# Shaping a minibinder against MraZ

The target was the transcriptional regulator MraZ from Rhodosalinus.

Target sequence: MGVTFRGESLHKVDSKGRVSIPAGFRRVLEAGDPDCSPGQPPRVAVAYGDRSGRRLECFTIDEMNALGARIRSLPRKDPRREPLTELYVRNVVELTLDDNGRIVLGQALRAPFAIEGEARFVAELDHFEIWSPEKYADKQARIEAVLEEMDQADDPLALLDDVPDPEA

Starting binder: SKARTEATVKVAKLLREARRLRKQGASSKFEIKMLEDILAFAEKNNLSDGMKEAILAIIAIAKRREKARQERLQ

Structure prediction before any mutation:
């Protein structure tokens, strides 16, 4: 049972902003939506608060609710509460997948994130992101520099040696 | 622009290819030459400063590898 998002892919975005959600991502959205059933397609919570316009952050309903609960647990005077509320409570829209597994990204979502014609879907385990291809290619170049530095070591998984195994 | 977007995506692909070829045994001289060609392409197409900075960082790492190899041979 996959409860996390995995993979990345490039999808076309039509003139109305319609775009297919990758099939694997749809299964995760279904599993993470308590109201999903026959006749009730899954939803995705899309956080659009990134002031740099790099990517849209997309969550299952369950994960968005869990994030909200963590924010609510902060003391009311905690300086983290207001910015996190802005980014992950106020600047969020819920979109429903259609019968073909697509969502519509309205122009208000597309324009600040430079999403036009194509969009890159990128897994982040507990959520996924939607990027313009150009902005994601900039990020990929930086990832390649990091990977080059890691290649000094023989085994990238050794970076987890000091991280507790949750099954241990 | 569309041309700049395509060039940016191409550079990202070429960087992955250069790393793949190195991991498959391409020589340090070949790798450095390929990376310098990628930088020249990025400069010609006016790609972002972040992209050019990433390419330069990868070149610096490759040159450090070659210098260390030469020092072991001495």
């Amino acid at each position: 049972m996959g409860v996390t998002f995995r993979g990345e892919s490039l999808h076309k975005v039509d003139s109305k902003g319609r775009v297919s959600i990758p099939a694997g991502f749809r299964r995760v959205l279904e599993a993470g939506d308590p109201d999903c059933s026959p006749g009730q397609p899954p939803r995705v919570a899309v956080a659009y608060g990134d002031r740099s316009g790099r990517r849209l952050e997309c969550f299952t309903i369950d994960e968005m609710n869990a994030l909200g609960a963590r924010i609510r647990s902060l003391p009311r005077k905690d300086p983290r509460r207001e910015p996190l509320t802005e980014l992950y409570v106020r600047n969020v829209v819920e979109l429903t997948l259609d019968d073909n597994g697509r969502i519509v990204l309205g122009q208000a979502l597309r324009a600040p994130f430079a999403i036009e014609g194509e969009a890159r879907f990128v897994a982040e385990l507990d959520h996924f992101e939607i990027w313009s291809p150009e902005k994601y290619a900039d990020k990929q170049a930086r990832i390649e520099a990091v990977l080059e530095e890691m290649d000094q070591a023989d085994d990238p998984l050794a970076l987890l040696d000091d991280v507790p195994d949750p099954e241990a | 622009s569309k041309a700049r977007t395509e060039a940016t995506v191409k550079v990202a692909k070429l960087l992955r290819e250069a790393r793949r070829l190195r991991k498959q045994g391409a020589s340090s001289k070949f790798e450095i030459k390929m990376l310098e060609d990628i930088l020249a392409f990025a400069e010609k197409n006016n790609l972002s400063d972040g992209m050019k900075e990433a390419i330069l960082a990868i070149i610096a790492i490759a040159k450090r590898r070659e210098k260390a190899r030469q020092e072991r041979l001495q």

All structures and binding effects described here came from computation, not from experiment.

## Helices 1 and 3 along the target's helix

The first variant, T8S, brought a large predicted gain in affinity. On binder helix 1, serine lay against target E134 just as threonine had. Elsewhere, binder M51 picked up target A137, and binder T5 lost its hydrogen bond to E134. Removing a methyl group may have let the helices settle together, though the contacts hardly explain so large an effect. This variant became the template.

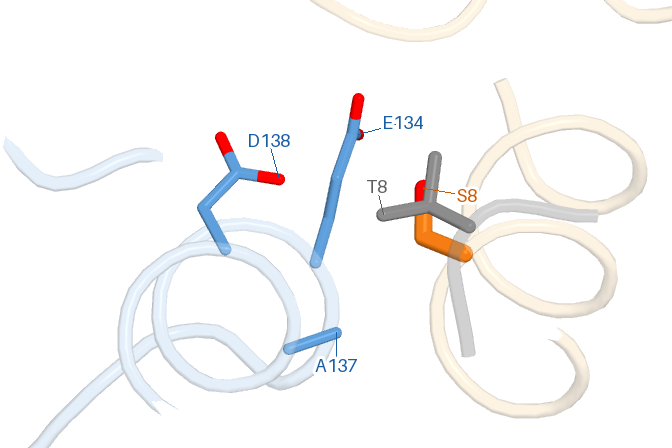
T8S near target E134, A137 and D138, with the old side chain gray, the new one orange and target residues blue. Dashes in these pictures mark polar contacts in a single prediction; some don't hold up in repeat predictions, and the text doesn't count them.

With R4L, R16E, M51W and R64E together, predicted binding was much weaker. In the template, R4 and R64 formed salt bridges with target E134 and E149, R16 rested on E144, and M51 covered A137 and A141. The variant could not be placed reliably. Removing positive charge opposite an acidic surface probably hurt, as might the bulky tryptophan, but the effects were inseparable.

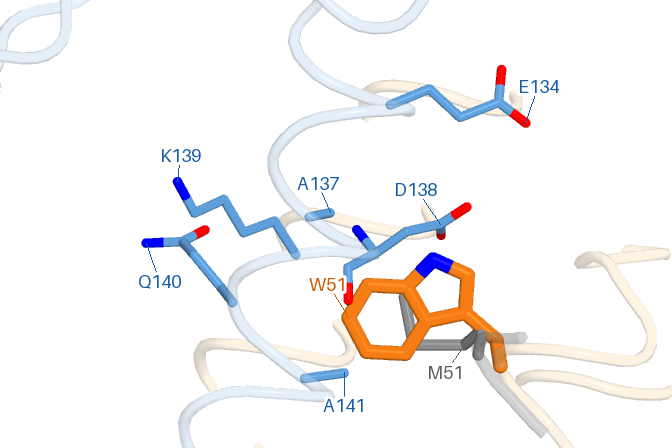
M51W, laid onto the template's pose, near target A137, D138 and A141.

M51I alone lowered predicted affinity. Isoleucine on helix 3 still met target A137 and A141, and binder R19 even gained a hydrogen bond to the backbone of target L147, so the contacts do not explain the loss. Flexible methionine may fit over these alanines better than a branched side chain.

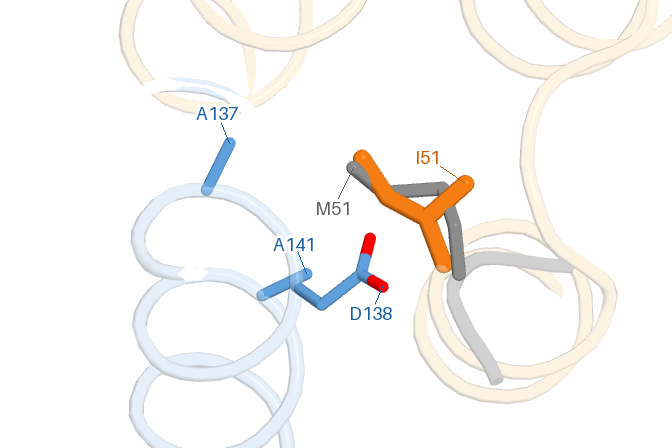
M51I beside target A137, D138 and A141.

A variant combining A12Y, R19Q, R22M and E53D was far less likely to bind, by the model. Binder A12 had sat against target A137 and Q140, R19 had touched L147, and both R19 and R22 had paired with E148; binder E53 had no lasting contact. No dependable pose emerged. Lost salt bridges and crowding by tyrosine were both plausible causes.

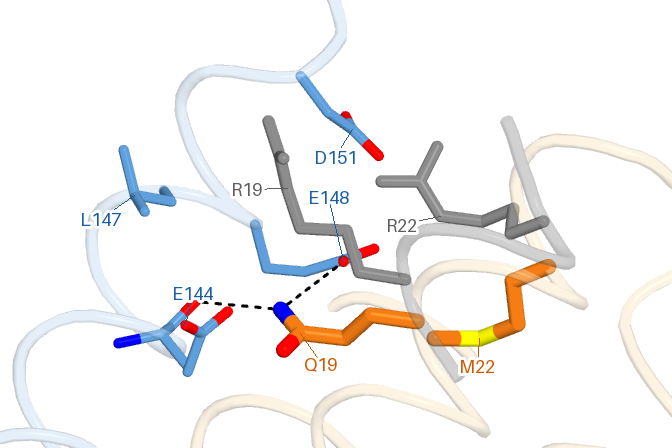
R19Q and R22M with target E144, L147, E148 and D151.

I58F, on helix 3, was expected to reduce affinity. Phenylalanine lay on target E144, A145 and E148, as isoleucine had, and binder R22 added packing against E148. With the partners unchanged the cause was unclear, though a flat ring may sit poorly over an alanine flanked by glutamates.

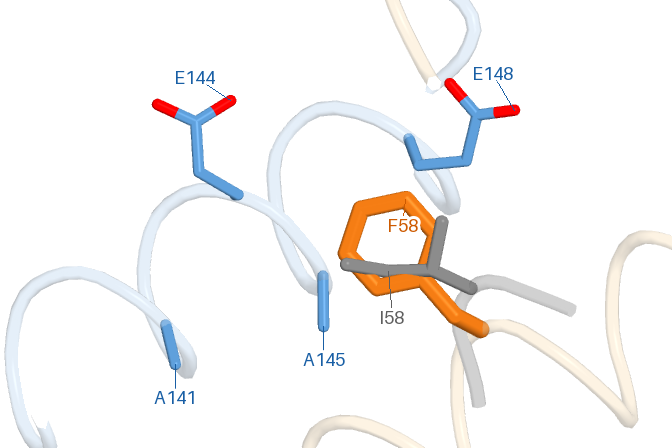
I58F against target E144, A145 and E148.

## The face of helix 1, from target P133 to E144

Predicted affinity fell sharply with T5E, A12R, M34K and G50S. Binder T5 had contacted target E134, and A12 had contacted A137 and Q140, while binder G50 only grazed R142 and M34 had no steady partner. The new complex was too uncertain to read. Glutamate near E134 could be repelled, and arginine might not fit at position 12, but this variant isolated neither.

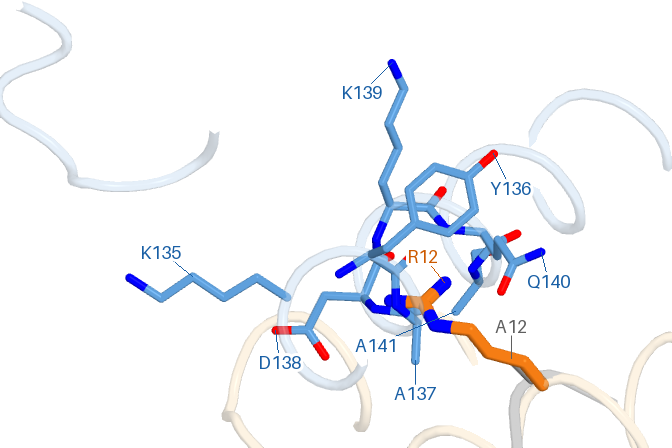
A12R, superimposed on the template's pose, near target A137, Q140 and A141.

V9I, K10R, R16Q and A26V together strengthened predicted binding. I9 kept valine's contact with target P133, and Q16 kept arginine's with E144. Binder positions 10 and 26 had no stable target contact before or after. A larger hydrophobic side chain might cover the proline better, but the contacts singled out no mutation. All four joined S8 in the template.

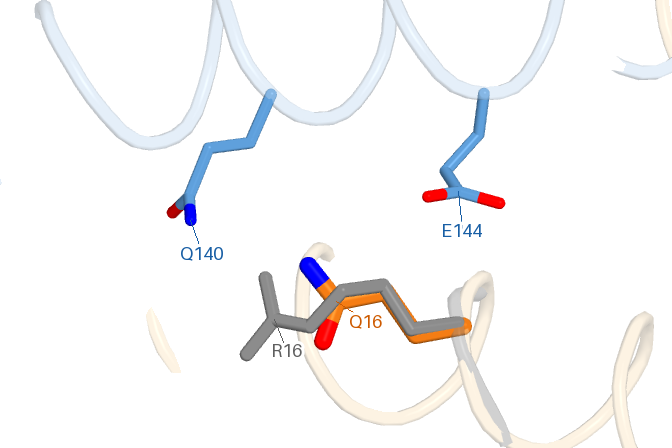
R16Q beside target Q140 and E144.

S8G caused a large predicted loss. Serine had leaned on target E134, whereas glycine merely brushed A137. Glycine offers no side chain for packing and tends to destabilize helices. Since serine also outdid threonine, this position seemed to need a side chain, but a very small one.

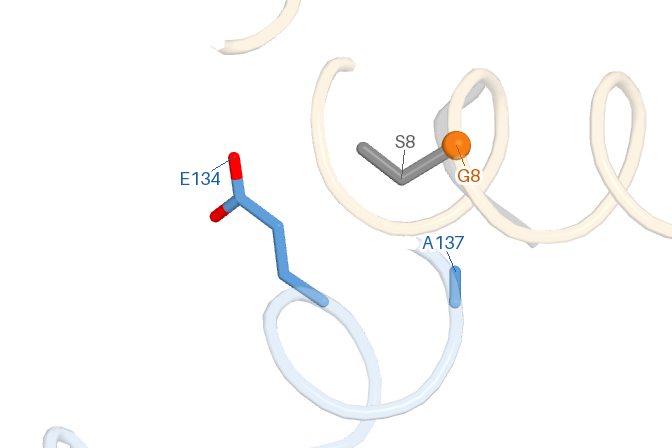
S8G with target E134 and A137.

With A12V, predicted affinity rose. In this template alanine contacted only target A137, while valine reached Q140 as well. Binder Q16 gained a hydrogen bond to target E144, although binder L15 lost its contact with that residue. The extra methyl groups probably filled a small space between the helices. V12 was carried forward.

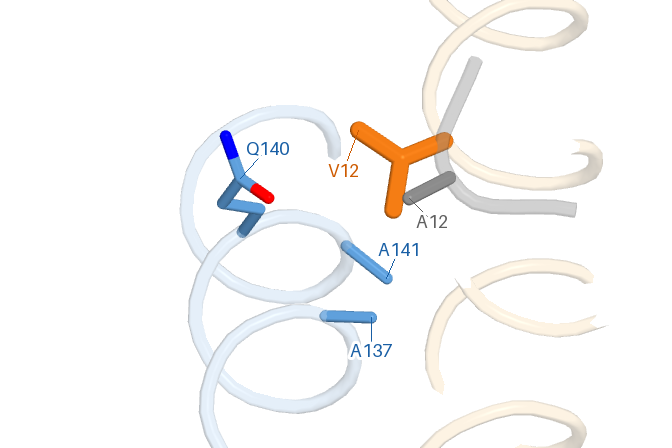
A12V facing target A137, Q140 and A141.

## The acidic patch at E148, E149 and D151

R65L, on helix 3, weakened predicted binding. Arginine had formed a salt bridge with target E148, which leucine scarcely reached. Binder R19 also lost its packing and salt bridge with E148. The arginines around this glutamate may therefore act as a network, in which removing one disturbs another.

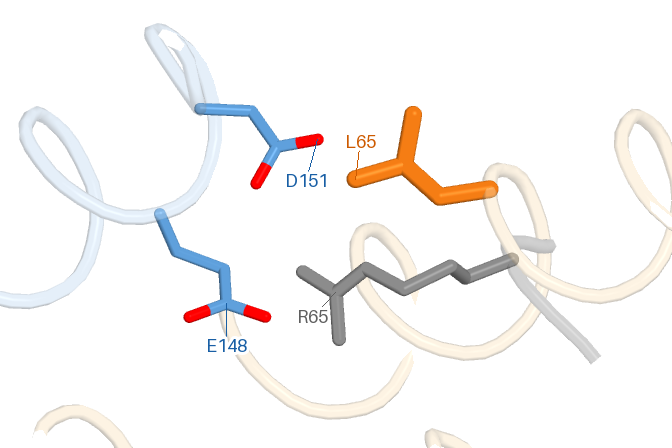
R65L near target E148 and D151.

The combination of K23Y, I58L, I61V and R64F was expected to reduce affinity greatly. Binder K23 and R64 had paired with target D151 and E149, while I58 and I61 together covered E144, A145, E148 and E149. The variant had no trustworthy pose. Neither aromatic residue can form a salt bridge, and the reshaped aliphatic side chains may have added to the cost.

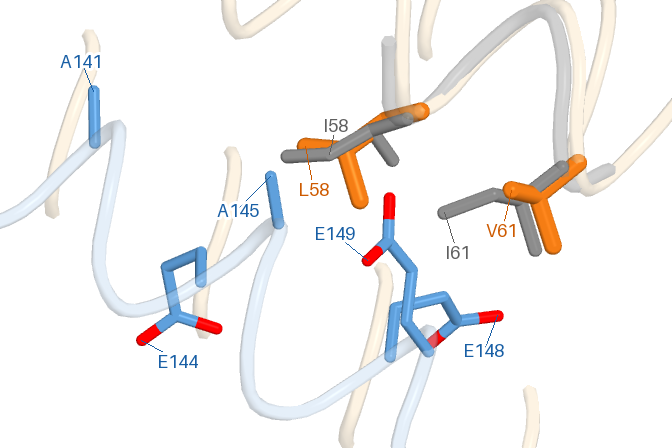
I58L and I61V opposite target E144, A145, E148 and E149.

## Around the target's alanines, A137, A141 and A145

V12R made the binder much less likely to bind, by the model. Valine had nestled against target A137 and Q140; with arginine, no convincing arrangement was found. The site appeared roomy enough for valine but not for a long, charged side chain, consistent with the earlier combinations containing A12R or A12Y.

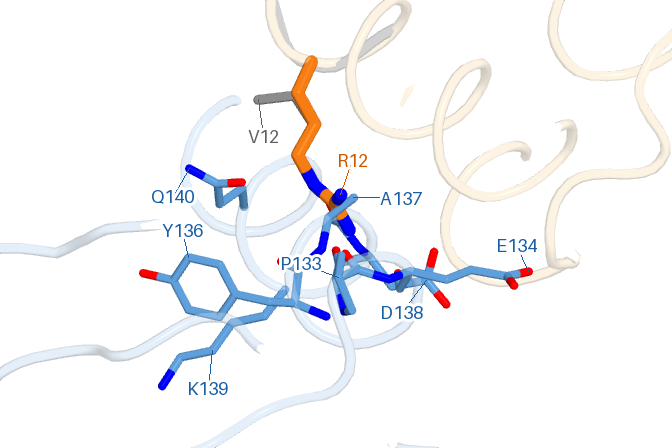
V12R, laid onto the template's pose, near target E134, A137 and Q140.

S8R, V12S, Q16N and K23N together gave a steep predicted loss. In the template, S8 lightly touched target E134 and A137, V12 met A137 and Q140, Q16 hydrogen-bonded to E144, and K23 paired with D151. The variant's contacts could not be assigned. Arginine may have crowded position 8, while the other mutations could have cost packing, reach and charge.

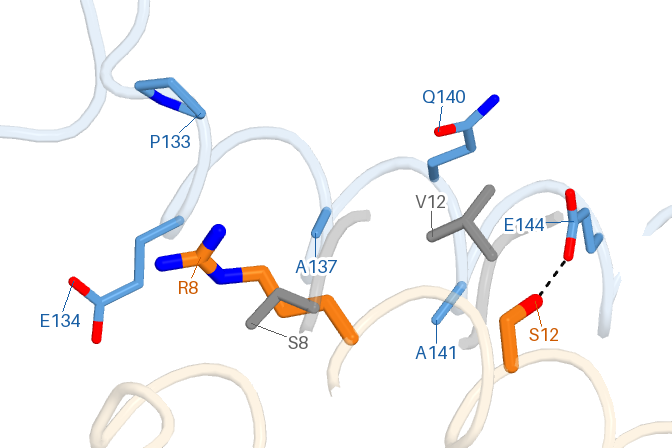
S8R and V12S with target E134, A137 and Q140.

Predicted affinity fell with I58W. Tryptophan kept isoleucine's contacts with target E144 and E148 but lost A145, while binder R19 gained a hydrogen bond to the E144 backbone. Taken with I58F, this suggested that the site suits a compact aliphatic side chain better than a ring.

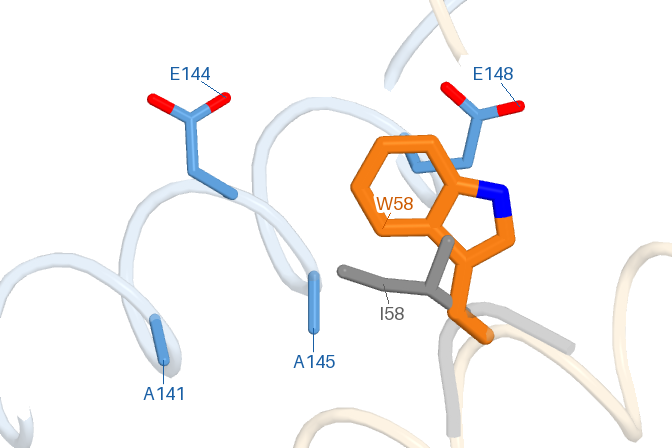
I58W beside target E144, A145 and E148.

For S1I, M51Q, A54V and I61S, predicted binding was far weaker. Binder S1 had only skimmed target E134, but on helix 3, M51 had covered A137 and A141, A54 had met A141, and I61 had lain along E148 and E149. The variant's placement was unresolved. Polar residues at 51 and 61 may have eroded the hydrophobic face, and valine may have crowded position 54.

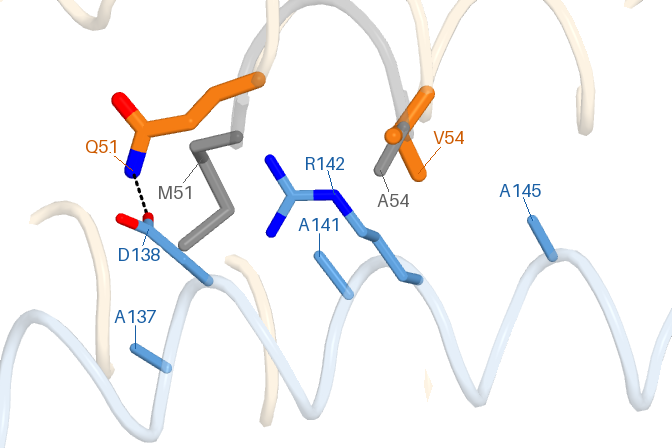
M51Q and A54V near target A137, A141 and R142.

## The interface as a whole

The best design carried T8S, V9I, K10R, A12V, R16Q and A26V. Its predicted binding was much stronger than the starting binder's, and its interface was modelled with confidence.

Final binder: SKARTEASIRVVKLLQEARRLRKQGVSSKFEIKMLEDILAFAEKNNLSDGMKEAILAIIAIAKRREKARQERLQ

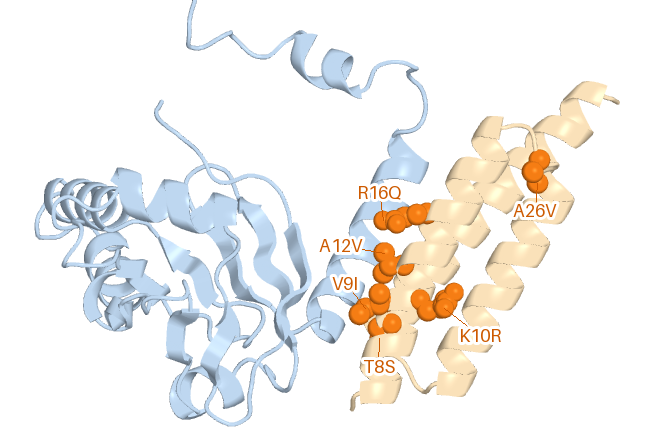
The final complex, with the target pale blue, the binder pale orange and side chains that differ from the start as orange spheres.

The predictions favored a closely fitted, mostly aliphatic face on binder helices 1 and 3, laid over target A137, A141 and A145. Single mutations supported serine at binder position 8, valine at 12, methionine at 51 and isoleucine at 58. L15, A54 and I61 completed that face, and Q16 hydrogen-bonded to target E144, though none of these was tested alone.

Around this face, the predictions favored positive charge: binder R4 opposite target E134; R19, R22 and R65 around E148; R64 at E149; and R22 and K23 at D151. Of these, only R65 was tested in isolation. The changes to avoid, by the model, were glycine or threonine at 8, arginine at 12, isoleucine at 51, aromatic rings at 58, and removal of the basic side chains that meet the target's acidic residues.